Researcher: How does a binder grip a surface that mixes acidic side chains, exposed backbone and small hydrophobic patches? That is the problem posed by this site on the ferredoxin subunit of an actinomycete 3-phenylpropionate/cinnamic acid dioxygenase.

The target is: MIRVCAVGEIPEGEAVRVEHGPDGVPVAVFHVRGEYYAIDDTCTHQDASLTDGYVEADDCAVECPLHAACFSLRTGEPSGPPARVPVRTHAVVIENGHVYVQLQPAAVPVG

The starting nanobody is: EVQLVESGGGVVQPGGSLRLSCVASRISISRNLMAWYRQTPGNQRDWLATISSRGKTAYADSVKGRFTVSRDNAKNTVYLQMNSLRPEDTALYYCRDLSYDYWGQGTLVTVSS

This is the structural model for those sequences.
Amino acid sequence: MIRVCAVGEIPEGEAVRVEHGPDGVPVAVFHVRGEYYAIDDTCTHQDASLTDGYVEADDCAVECPLHAACFSLRTGEPSGPPARVPVRTHAVVIENGHVYVQLQPAAVPVG
Amino acid sequence: EVQLVESGGGVVQPGGSLRLSCVASRISISRNLMAWYRQTPGNQRDWLATISSRGKTAYADSVKGRFTVSRDNAKNTVYLQMNSLRPEDTALYYCRDLSYDYWGQGTLVTVSS
């Protein structure tokens, strides 16, 4: 698990881009209405940073800053074109007032 | 190597003000969430304030209204303006880049008569 920060350290409606390892995909950790969500930071439509995106709290979603592609913060599913490929989500664990991310491994094809 | 260097600490009387600076080198902080913490002897580091790349801020209740975090991305620098200082604010003050989990070395603030 990656230790990110304490609860409350990320302002409401904001995110932190968490770097991990030289070859790891950065993880965007969002603070929305007292809850935390973690998704891969790289928009699957283009290589934009979702940390810089526009959070829609009512839908629990983020809009890519470059092209109006929206992704659910809960599921990673796109809301429709131009994005067609989900972003990977990661588990968030809150323990002793701290926010941790448990990274999901990359999907491995089953032969 | 990447460094965050705090400065501006010193000795002040109660009610005084100080401005701390945190200058980053070998990394741009312009797109990163930056924060200030402090540590007193025998205690864990306490979070004080956060500033996002867009300038949005959050503060711990203990410093709200007295401390102001700001940034100057052109100078790759984050600031902490500390007003109405109290003896309880005596601590080692650290800045942190939350994206990379980089920490500065700390700058000492002493508030005493």

Modeller: Both chains are numbered sequentially, not by an antibody scheme, and every mutation is in the binder. All structures and effects on binding here come from computation rather than experiment.

Researcher: Is R31Y bad news for binding?

Modeller: Yes, predicted binding suffers badly. R31, in CDR1, forms a salt bridge with target D52, despite lying near the target's positive R17. The mutant has no reliable pose, but tyrosine cannot supply that charge, which may explain the loss.

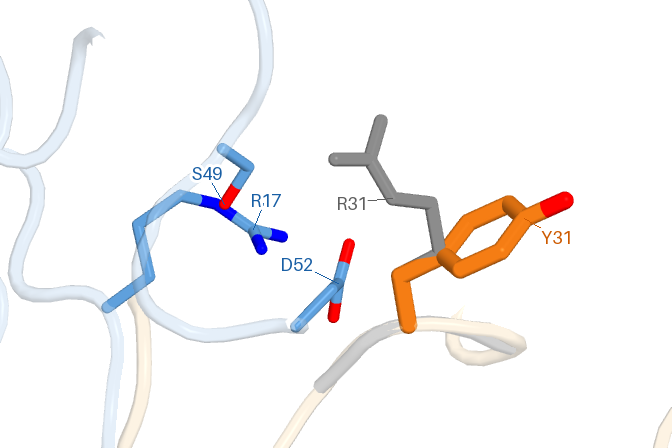
R31Y laid onto the earlier pose near target R17, S49 and D52, with the old side chain gray, the new one orange and target residues blue. Dashes in these pictures mark polar contacts in a single prediction; the discussion ignores those that don't recur across predictions.

Researcher: How does K56G alter the interaction?

Modeller: The modelled interaction is diminished. K56, in CDR2, hydrogen-bonds to the backbone of target E12 and rests against E14. Glycine has no side chain for either job, and its placement is uncertain.

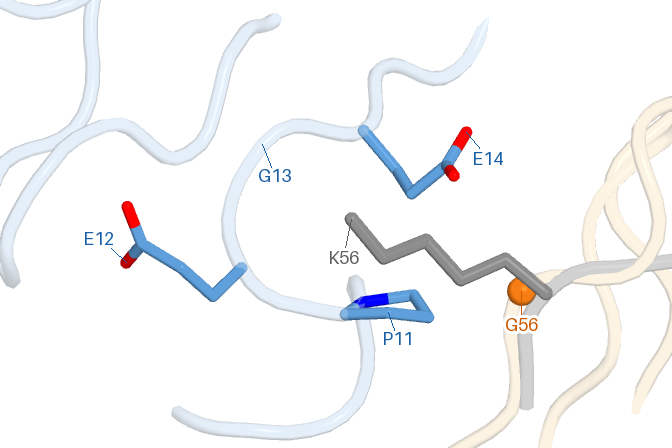
K56G beside target P11, E12, G13 and E14.

Researcher: Tighter or looser after A58L?

Modeller: Much looser, by prediction. A58, in CDR2, sits against target P11. No dependable pose emerges with leucine; perhaps the space only suits a small side chain.

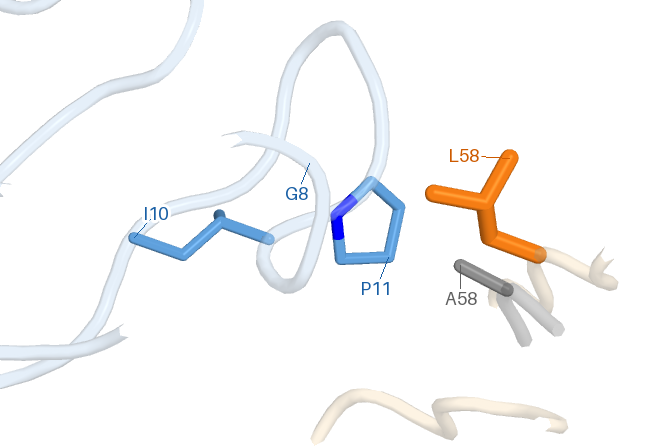
A58L beside target G8, I10 and P11.

Researcher: With S52H+R96V, would the binder hold on more firmly?

Modeller: No, it is expected to hold far less firmly. S52, in CDR2, hydrogen-bonds to target E14. R96, in CDR3, pairs with target E9 and bonds to the backbone of V4. Histidine adds bulk and valine removes charge, but the pose is unresolved and neither can be blamed alone.

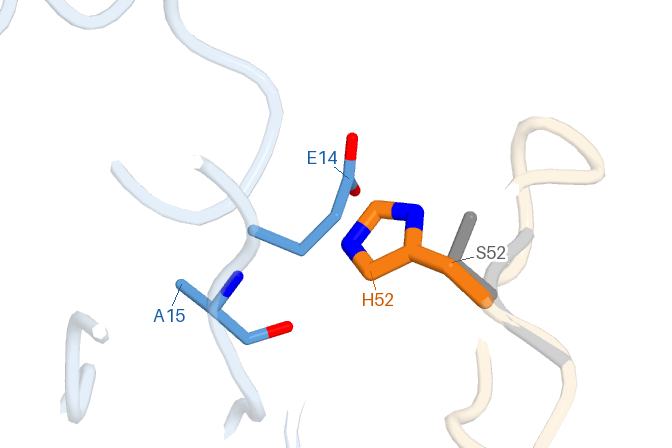
S52H laid onto the earlier pose near target E14 and A15.

Researcher: Does S52N+S99T spell trouble?

Modeller: Yes, predicted binding falls sharply. Besides altering the serine at target E14, this changes CDR3's S99, which bonds to the backbones of target R17 and E19. Both replacements are polar but larger, so crowding at either is possible, though no clear pose confirms it.

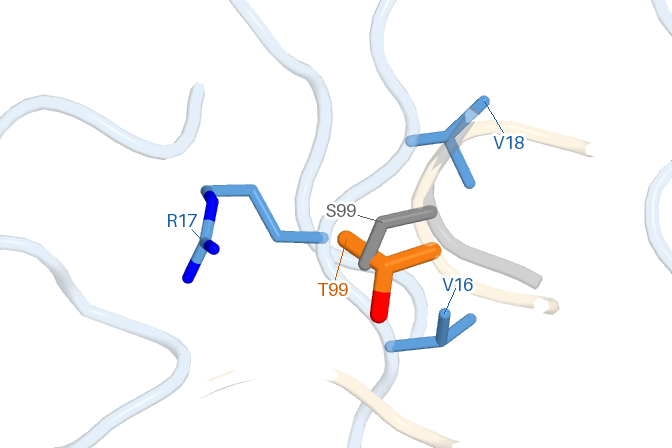
S99T laid onto the earlier pose near target V16, R17 and V18.

Researcher: What does R54S do to the interaction?

Modeller: It greatly weakens it in the model. R54, in CDR2, forms a salt bridge with target E14 and hydrogen-bonds to the backbone of T51, D52 and G53. Serine is probably too short to span that network, and the binder finds no settled position.

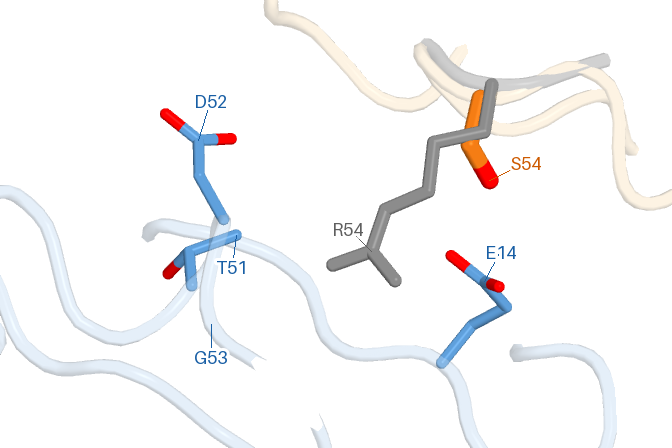
R54S laid onto the earlier pose near target E14, T51, D52 and G53.

Researcher: Does K56R tighten or loosen the grip?

Modeller: It loosens the predicted grip. Arginine keeps the charge, but its new contacts are uncertain. With glycine also losing, lysine's slender shape may matter for reaching the backbone of target E12.

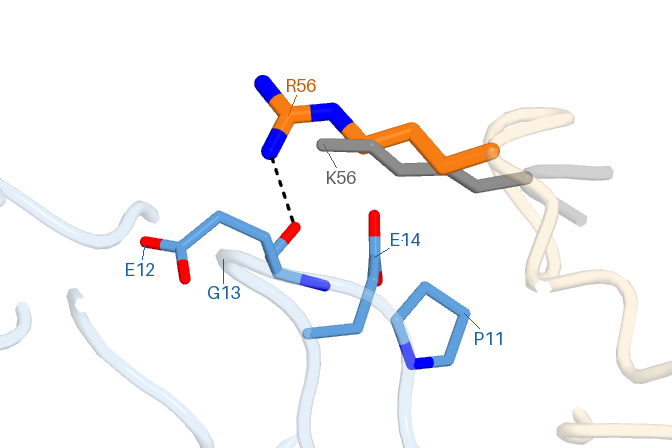
K56R beside target P11, E12, G13 and E14.

Researcher: Would R96M give a firmer hold?

Modeller: No, a far weaker one is predicted, without a trustworthy pose. Methionine is long, but cannot pair with target E9 or donate a side-chain hydrogen bond to the V4 backbone. Here the loss belongs to position 96 alone.

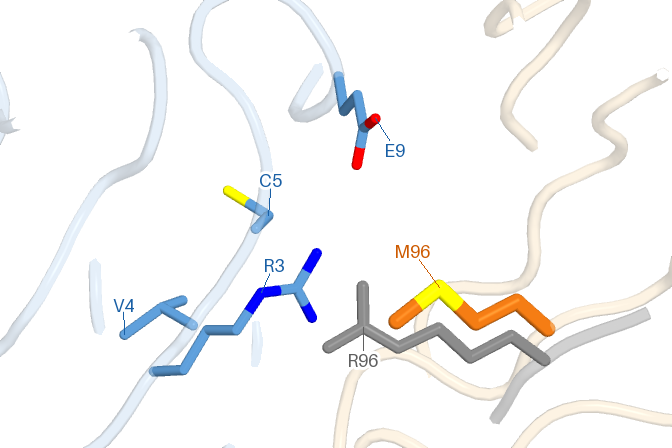
R96M beside target R3, V4, C5 and E9.

Researcher: Is N32S+K56S bad for binding?

Modeller: Yes, computed binding drops steeply. N32, in CDR1, hydrogen-bonds to target R17, and K56 to the E12 backbone. Shorter serines may reach neither, but the pose is uncertain and their effects cannot be separated.

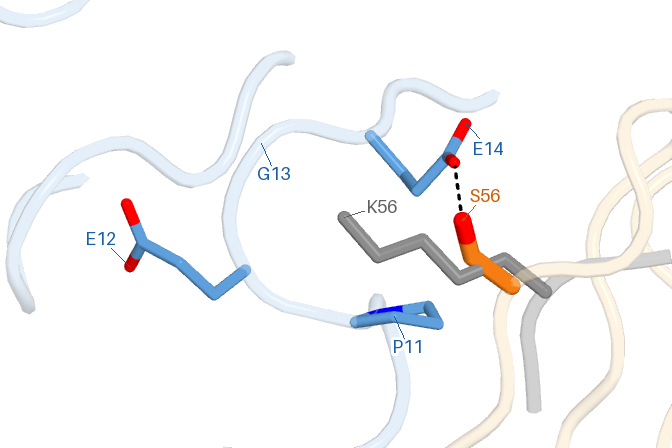
K56S beside target P11, E12, G13 and E14.

Researcher: How does Y100K affect the interaction?

Modeller: The predicted interaction is diminished. Y100, in CDR3, lies against target E19. Lysine might seem a natural partner for glutamate, yet no convincing pose appears, and the contacts do not explain why.

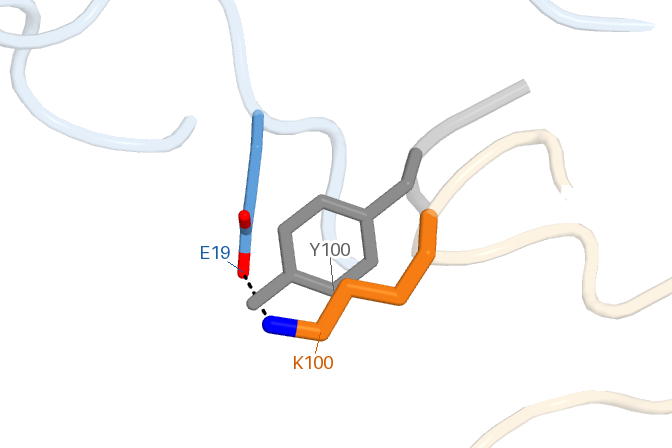
Y100K beside target E19.

Researcher: Tighter or looser with S28D+S99G?

Modeller: Much tighter, by prediction, so this mutant becomes the running best. Position 28 makes no stable target contact before or after. G99 keeps the backbone-to-backbone bond with target E19 but gives up serine's bond to the R17 backbone.

Elsewhere, binder W47 gains packing on target A6 and G8, and binder L98 on E9. Binder R31 moves away from target R17's like charge, and binder N32 loses its bond to that residue. Glycine may let CDR3 settle differently, but neither mutation can take sole credit.

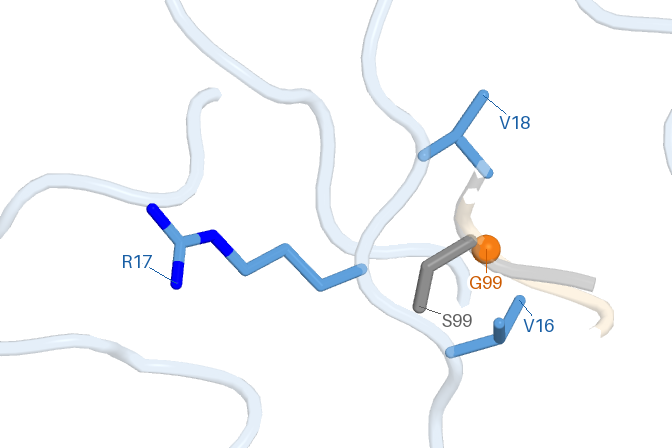
S99G beside target V16, R17 and V18.

Researcher: Would adding A35R+R54S make it hold more firmly?

Modeller: No, far less firmly in the model, with no reliable pose. A35, in CDR1, only grazes target E9, while R54 now bonds to the backbone of target D52 and G53. R54S was costly alone earlier, so this says little about arginine at 35.

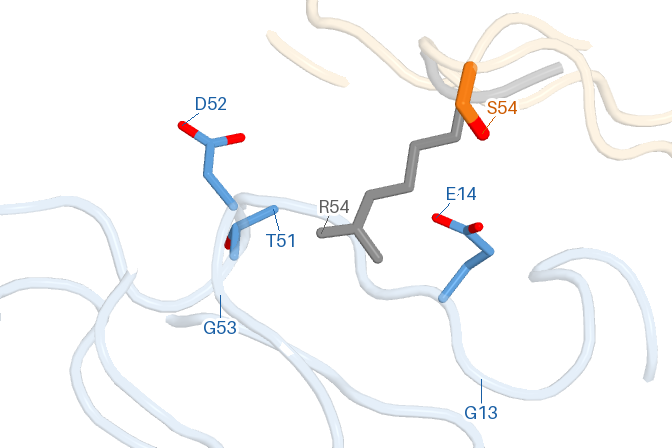
R54S laid onto the earlier pose near target G13, E14, T51, D52 and G53.

Researcher: Is Y100N bad news?

Modeller: No, good news: predicted binding rises, and this is the new running best. Asparagine still packs against target E19. Binder R31 gains a backbone hydrogen bond to target R17, though their charges are close again, and binder R54 trades the backbone of target D52 for that of T51.

Binder W47 loses target A6, and binder R96 loses its salt bridge with target E9. A compact, neutral residue may fit here better than tyrosine or lysine, but these mixed changes give no clear cause.

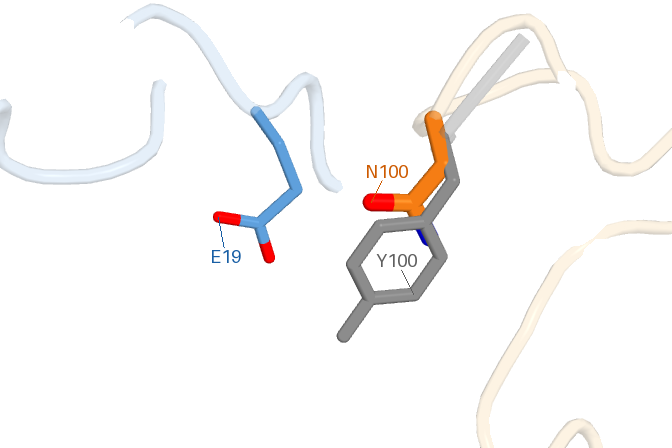
Y100N beside target E19.

Researcher: How does G99L change the interaction?

Modeller: It is greatly diminished in the prediction. G99 bonds backbone to backbone with target E19. Leucine could crowd that close approach or restrict the loop's shape, although its own position is unresolved.

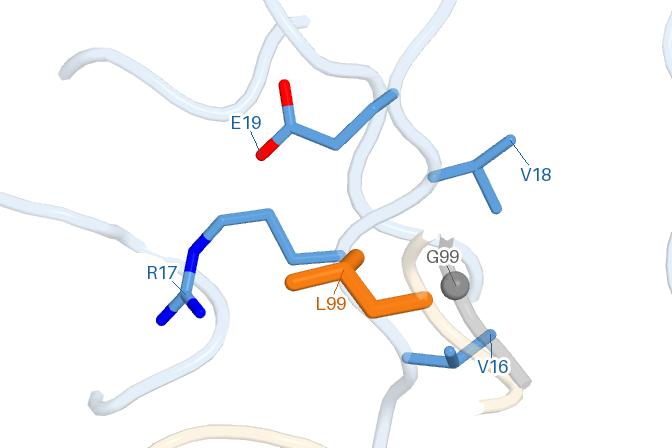
G99L laid onto the earlier pose near target V16, R17, V18 and E19.

Researcher: Tighter or looser after R31K?

Modeller: Far looser, as modelled, and without a dependable pose. R31 pairs with target D52 and bonds through backbone to R17. Since lysine and tyrosine both lose, charge alone seems insufficient; arginine's reach and forked tip may be needed.

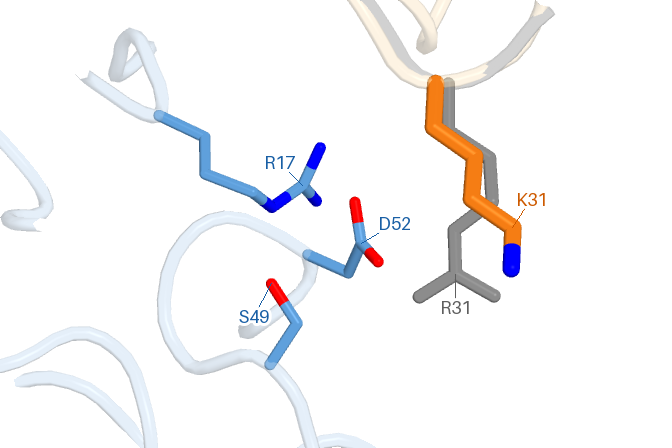
R31K laid onto the earlier pose near target R17, S49 and D52.

Researcher: With L98I, would the binder grip more firmly?

Modeller: Yes, a firmer grip is predicted, making this the running best. In CDR3, L98 packs against target V4 and C5, whereas isoleucine meets V16. The residue stays hydrophobic, so its earlier branch point probably suits this patch better.

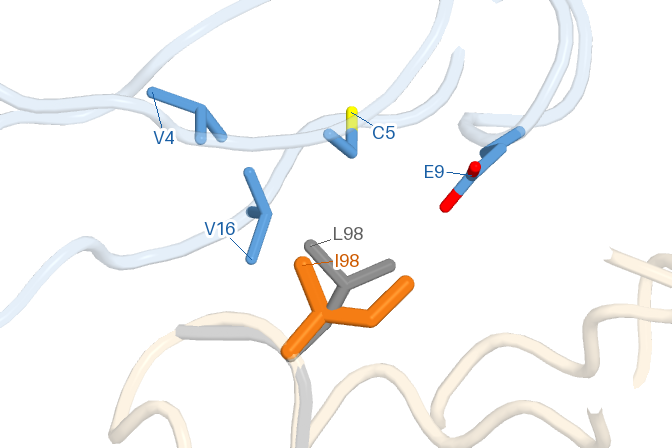
L98I beside target V4, C5, E9 and V16.

Researcher: Does T57S+G99L hurt binding?

Modeller: Yes, predicted binding suffers heavily, and the pose is uncertain. T57, in CDR2, only brushes target P11, while G99 holds the backbone bond to target E19. Leucine at 99 was already costly alone and could account for this, leaving T57S unjudged.

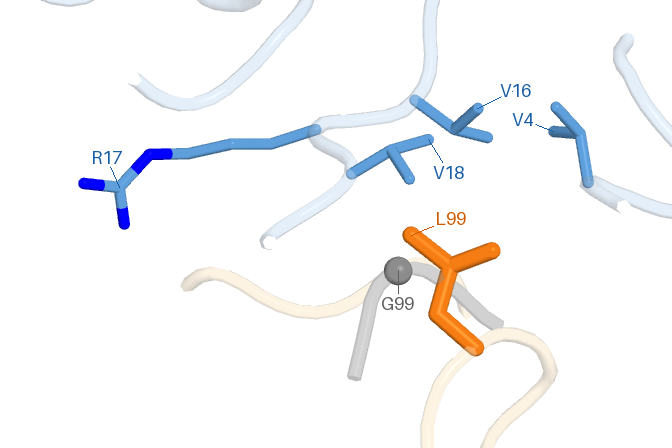
G99L beside target V4, V16, R17 and V18.

Researcher: Which design comes out best overall?

Modeller: The one carrying S28D+L98I+S99G+Y100N. It has a confidently modelled interface and is predicted to bind far better than the start.

Its sequence is: EVQLVESGGGVVQPGGSLRLSCVASRIDISRNLMAWYRQTPGNQRDWLATISSRGKTAYADSVKGRFTVSRDNAKNTVYLQMNSLRPEDTALYYCRDIGNDYWGQGTLVTVSS

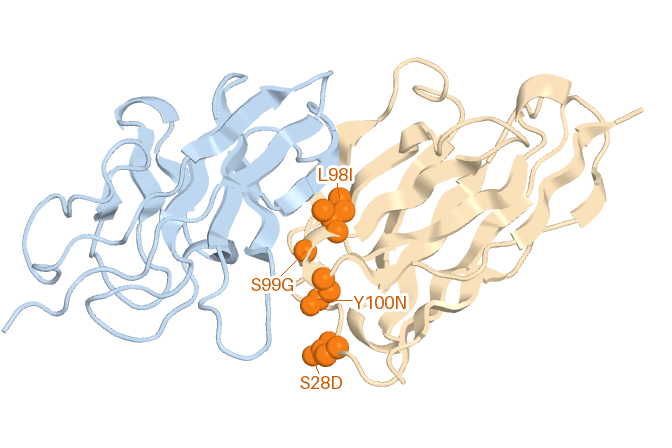
The final complex, with the target pale blue, the binder pale orange and side chains that differ from the start as orange spheres.

Researcher: So what does this target want from a binder?

Modeller: The predictions favor long, positive side chains facing its acids and exposed backbone: binder R31 at target D52, R54 at E14 and the T51 and G53 backbone, K56 at the E12 backbone, and R96 at the V4 backbone. They favor a small binder residue at 58 against target P11. In CDR3, they favor isoleucine at 98 against target V16, then glycine at 99 and asparagine at 100 along E19.

Binder S52 bonds to target E14, but was only changed in pairs. Binder Y37, W47 and T50 surround target E9, and binder L33 covers I10 and V16; those four are untested.

The predictions argue against bulk at binder positions 58 and 99, lysine at 100, and stripping away the positive side chains. Even swapping arginine and lysine at 31 or 56 is disfavored, which suggests that shape matters here as well as charge.